The target is a DUF4258 domain-containing protein from Fibrobacter.

Target sequence: MNITEHALDRMLERGFTPEMLGKFLNSAYRIETANDGRYKLIGVVDGVSWTLIVESDMYTVVTVRRSHGGET

Starting nanobody, numbered sequentially along the chain: EVQVVESGGGLVQPGGSLRLSCAASGFSFSTRVFLVGWYRQAPGNQHERVAIILRSGSTNYPDSVKGRFTISRDNAKNTGYLQMNSLKSEDTAVYYCATAAEISSGWYRRYWGQGTQVTVSS

Every structure and binding outcome here is computed, not measured.

## Round 1: position 34

Is the predicted effect of serine in place of the binder's Phe34 positive, negative, or null? Strongly negative, so the starting design remains the current lead. In CDR1, Phe34 rests against the target's Ile31, Tyr39 and Met58. With serine, no reliable complex emerges, probably because a small polar group cannot cover this hydrophobic patch.

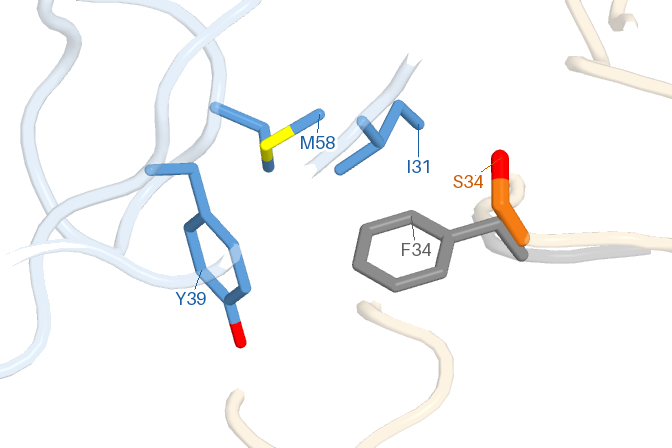
Serine (orange) in place of Phe34 (gray), laid onto the earlier pose, with target Ile31, Tyr39 and Met58 in blue. These views use one predicted model apiece and draw its polar contacts as dashes; a bond that most other predictions lack is treated as absent in the text.

## Round 2: position 52

What's the binding verdict on valine in place of Ile52? Indifferent: no real change is predicted, and isoleucine stays. The shorter CDR2 side chain loses target Tyr59 and only grazes Asp57. Two new contacts may compensate: binder Arg49 forms a salt bridge with target Asp57, and binder Arg109 hydrogen-bonds to the backbone of target Asn26.

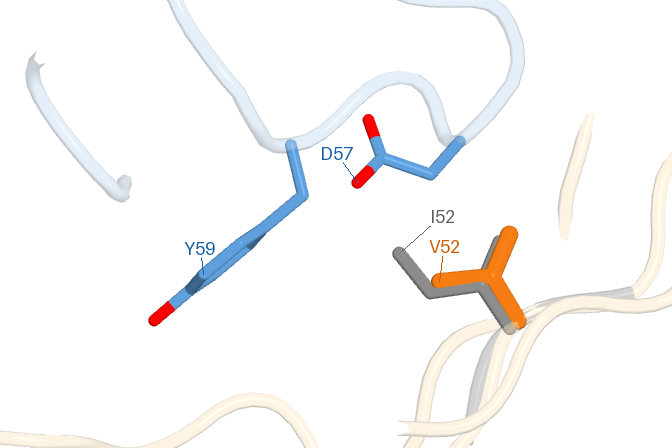
Valine in place of Ile52, with target Asp57 and Tyr59.

## Round 3: position 100

Briefly: leucine in place of Ala100, and binding? A large predicted improvement, making this the current lead. In CDR3, alanine hardly reaches target Tyr29, whereas leucine sits against both Tyr29 and Ile31. Burying more hydrophobic surface likely outweighs binder Tyr108's lost packing against Tyr29.

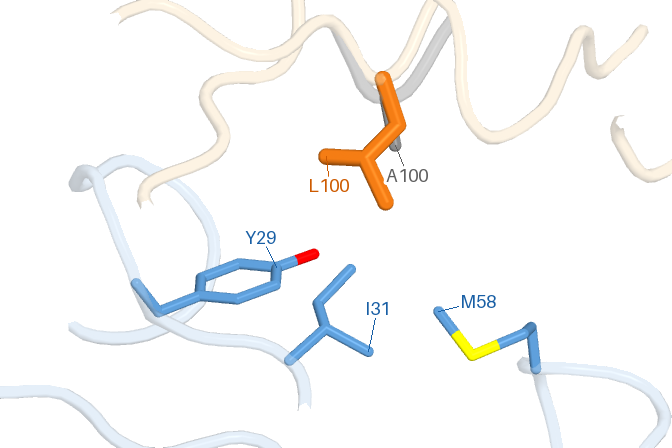
Leucine in place of Ala100, with target Tyr29, Ile31 and Met58.

## Round 4: position 34

Does leucine in place of Phe34 do anything to binding at all? Yes, it greatly weakens predicted binding and is dropped. Leucine loses target Tyr39 and only brushes Ile31 and Met58. Binder Gly106 gains a backbone hydrogen bond with Ile31, but apparently neither that nor leucine's hydrophobicity replaces the ring.

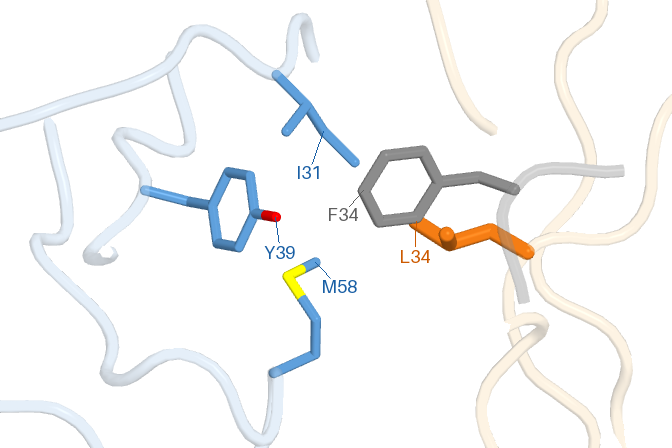
Leucine in place of Phe34, with target Ile31, Tyr39 and Met58.

## Round 5: position 107

Is the effect of isoleucine in place of Trp107 on computed affinity positive, negative, or null? Null, so tryptophan stays. Both residues lie against target Ala28, Tyr29 and Arg30, and binder Gly106 gains a backbone hydrogen bond with target Ile31. This CDR3 position seems not to require a ring.

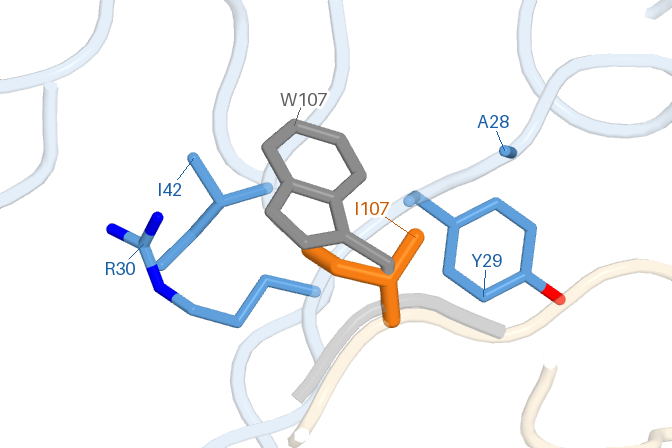
Isoleucine in place of Trp107, with target Ala28, Tyr29, Arg30 and Ile42.

## Round 6: position 108

What's the verdict on leucine in place of Tyr108? Unfavorable: much weaker predicted binding, so it is discarded. In CDR3, Tyr108 hydrogen-bonds backbone to backbone with target Tyr29 and leans on Ile31, both strand residues. The leucine variant cannot be placed with confidence. Leucine has the same backbone groups, so the ring may be what holds them in position.

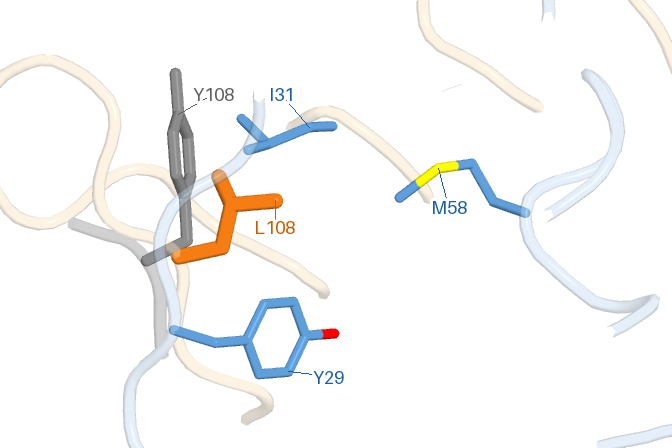
Leucine in place of Tyr108, with target Tyr29, Ile31 and Met58.

## Round 7: positions 35 and 109

Briefly, what do methionine in place of Leu35 and valine in place of Arg109 do? They impair modelled binding, and neither is kept. Methionine preserves the CDR1 contact with target Met58. In CDR3, valine settles against target Ala28, where arginine skimmed Asn26, Ser27 and Ala28. These contacts don't explain the loss, and neither mutation can be blamed alone.

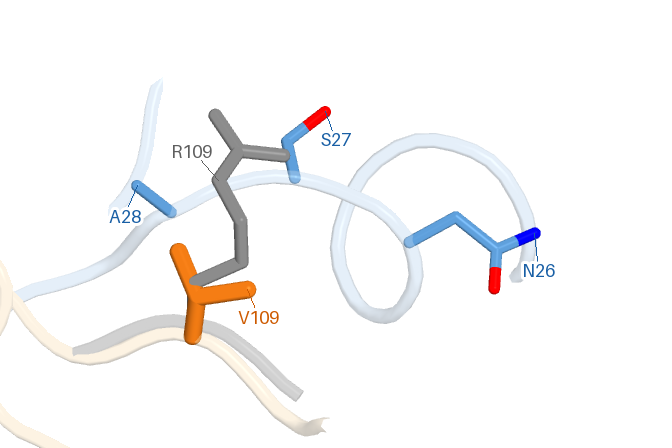
Valine in place of Arg109, with target Asn26, Ser27 and Ala28.

## Round 8: position 108

Does phenylalanine in place of Tyr108 do anything to binding? Not really: it is predicted to be neutral, and tyrosine stays. The backbone bond with target Tyr29 and the packing against Ile31 both survive, suggesting that the hydroxyl is dispensable. Binder Arg109 also gains a hydrogen bond to target Asn26's backbone and contact with Ser27.

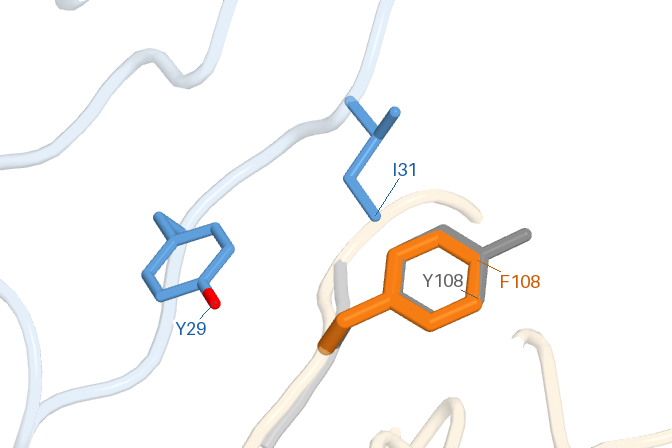
Phenylalanine in place of Tyr108, with target Tyr29 and Ile31.

## Round 9: position 34

Is isoleucine in place of Phe34 positive, negative, or null for expected affinity? Sharply negative, so the current lead stands. No dependable bound arrangement is found. A branched aliphatic chain probably cannot match the flat ring's fit against target Ile31, Tyr39 and Met58.

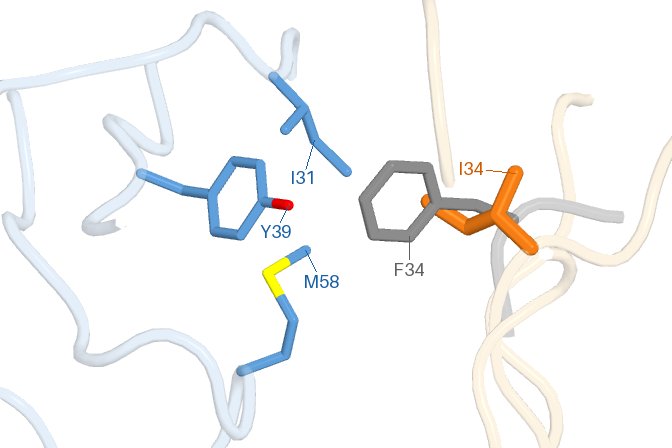
Isoleucine in place of Phe34, with target Ile31, Tyr39 and Met58.

## Round 10: positions 106 and 109

What's the verdict on threonine in place of Gly106 with leucine in place of Arg109? Unfavorable: predicted binding is far weaker, and both CDR3 mutations are dropped. Threonine presses on target Arg30, where glycine lightly touched Tyr29, Arg30 and Ile31. Leucine firms up arginine's faint contacts with target Ser27 and Ala28. Packing doesn't explain the decline. The loop may need glycine's flexibility, but neither mutation is tested alone.

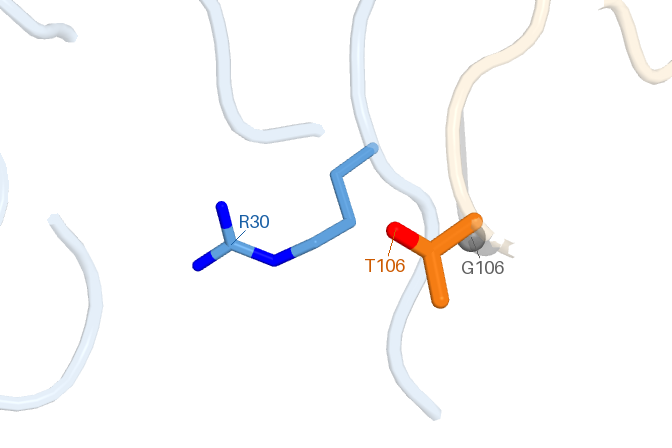
Threonine in place of Gly106, with target Arg30.

## Round 11: position 60

Briefly: arginine in place of Asn60, and binding? A severe predicted impairment, so asparagine stays. This CDR2 asparagine touches target Asp57 and hydrogen-bonds to its backbone. Arginine bonds to target Ser56 instead and still touches Asp57, as binder Ile52 now does. No salt bridge appears despite the opposite charges, and the contacts leave the size of the loss unexplained.

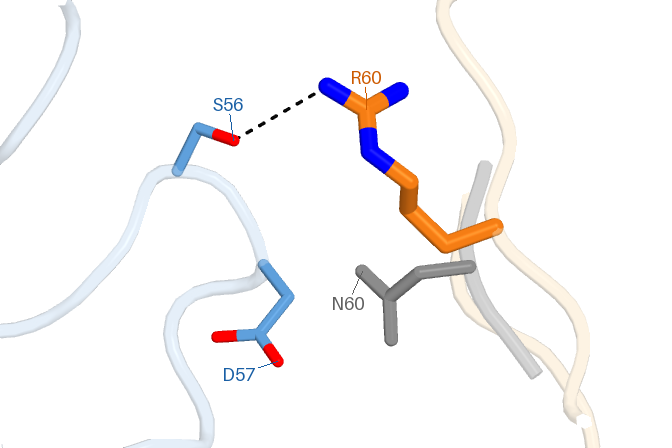
Arginine in place of Asn60, with target Ser56 and Asp57.

## Round 12: positions 60 and 101

Do tyrosine in place of Asn60 and proline in place of Ala101 do anything to binding? Yes, they are predicted to strengthen it, and both join the current lead. Tyrosine gives up the bond to target Asp57's backbone, but hydrogen-bonds to Ser56's backbone and side chain and lies against both loop residues. Neither residue at 101 steadily contacts the target, though proline might stiffen CDR3. The credit belongs to the pair.

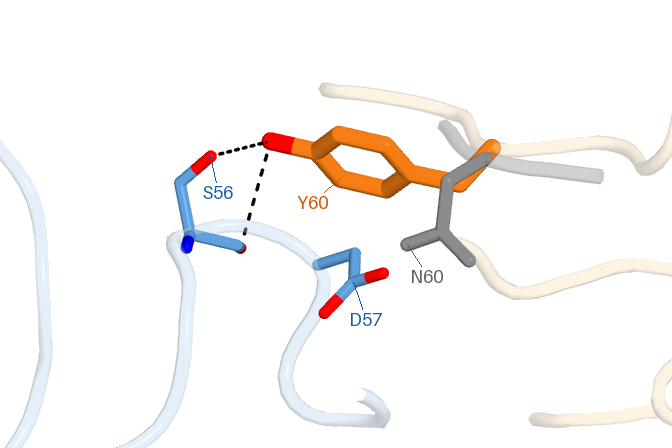
Tyrosine in place of Asn60, with target Ser56 and Asp57.

## Round 13: position 60

Is the predicted effect of leucine in place of Tyr60 positive, negative, or null? Negative, so tyrosine is retained. Leucine still meets target Ser56 and Asp57 but loses both hydrogen bonds, a plausible cause. Other contacts shift too: binder Ile52 moves from target Tyr59 to Asp57, for instance, and binder Leu54 leaves target Met58.

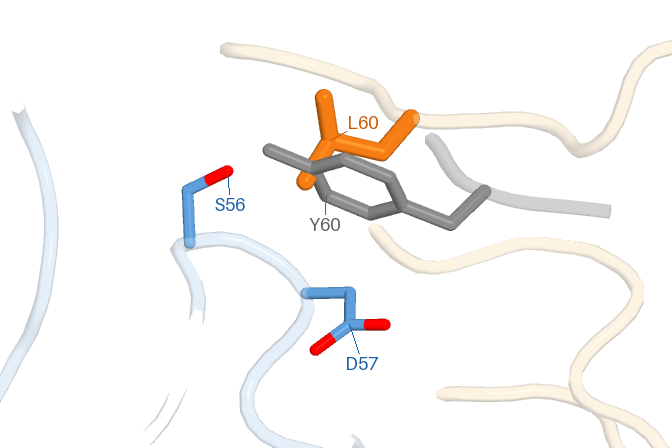
Leucine in place of Tyr60, with target Ser56 and Asp57.

## Round 14: position 34

What's the verdict on valine in place of Phe34? Unfavorable: computed binding is much weaker, and it is set aside. Of the ring's target partners, Ile31, Tyr39 and Met58, valine keeps only a glancing contact with Ile31. It seems too short to span the patch.

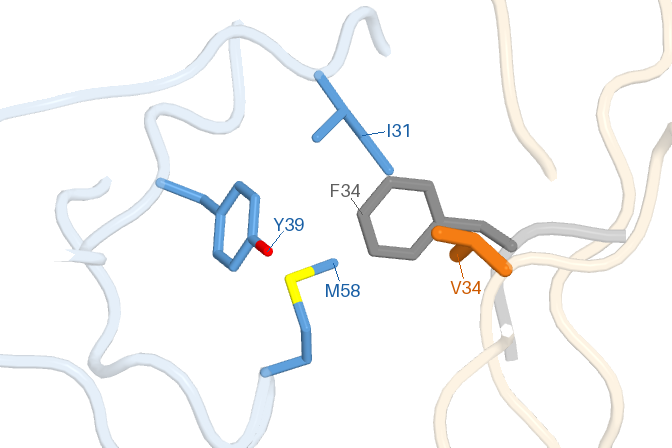
Valine in place of Phe34, with target Ile31, Tyr39 and Met58.

## Round 15: position 34

Briefly: tryptophan in place of Phe34, and binding? It greatly impairs predicted binding, so phenylalanine stays. No convincing complex forms in the model. The larger double ring may not fit against target Ile31, Tyr39 and Met58, which suggests that being aromatic is not enough.

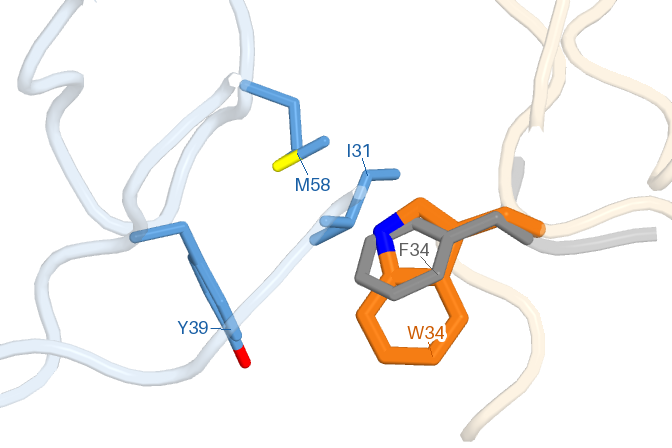
Tryptophan in place of Phe34, with target Ile31, Tyr39 and Met58.

## Round 16: positions 100 and 107

Do valine in place of Leu100 and leucine in place of Trp107 affect binding at all? Yes, they are expected to weaken it, and neither is adopted. In the current lead, Leu100 rests on target Tyr29, while valine merely grazes Tyr29 and Ile31. Leucine at 107 keeps target Ala28 and Tyr29 but loses Arg30. Either loss of packing could contribute.

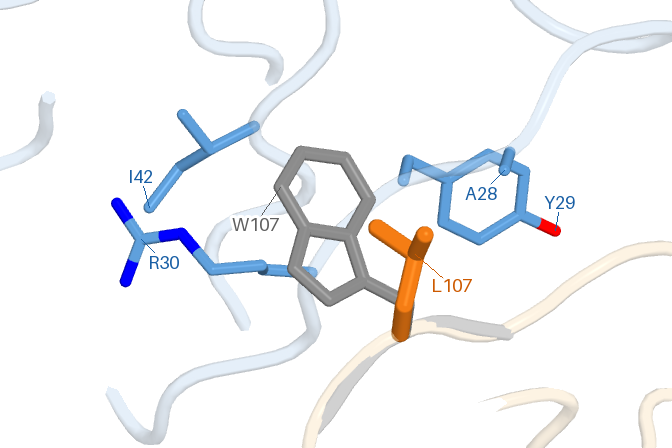
Leucine in place of Trp107, with target Ala28, Tyr29, Arg30 and Ile42.

## Round 17: position 100

Is tyrosine in place of Leu100 positive, negative, or null for predicted affinity? Strongly negative, so leucine stays. Leucine fits against target Tyr29, whereas the tyrosine variant has no trustworthy placement. Its long, rigid ring may crowd the space.

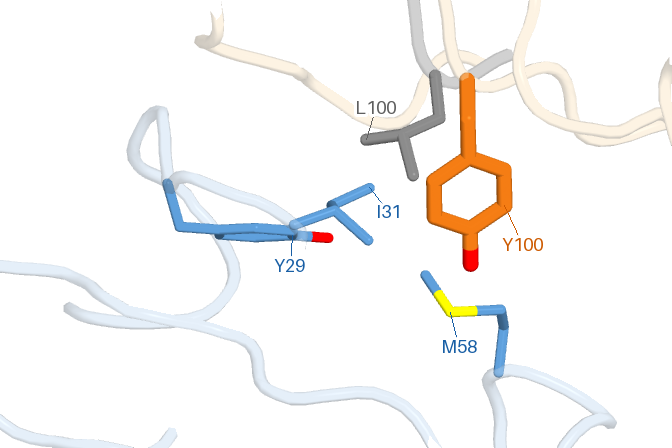
Tyrosine in place of Leu100, with target Tyr29, Ile31 and Met58.

## What this target wants

The best design comes from round 12 and is predicted to bind far better than the start. It carries tyrosine in place of Asn60, leucine in place of Ala100 and proline in place of Ala101.

Final sequence: EVQVVESGGGLVQPGGSLRLSCAASGFSFSTRVFLVGWYRQAPGNQHERVAIILRSGSTYYPDSVKGRFTISRDNAKNTGYLQMNSLKSEDTAVYYCATLPEISSGWYRRYWGQGTQVTVSS

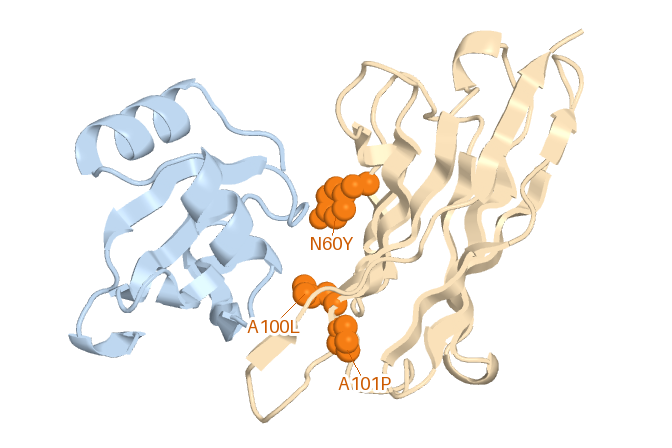
The final complex, with the target pale blue, the binder pale orange and side chains that differ from the start as orange spheres.

The predictions favor closely fitted hydrophobic side chains over target Tyr29, Ile31, Tyr39 and Met58. On the binder, that means phenylalanine at 34, leucine at 100, and tyrosine or phenylalanine at 108, whose backbone pairs with Tyr29. Position 107 accepts tryptophan or isoleucine.

At the target's Ser56 to Tyr59 loop, they favor a tyrosine at 60 that both packs and hydrogen-bonds, tested only alongside Pro101. Binder Leu35 and Leu54 cover target Met58, while Ile52 and the binder's own framework Tyr39 and Arg49 meet target Tyr59.

They argue against smaller or larger residues at 34, alanine or tyrosine at 100, leucine at 108, and arginine or leucine at 60. The paired mutations tried at 35 and 109, 106 and 109, and 100 and 107 are also best avoided, though which member does the harm is unresolved.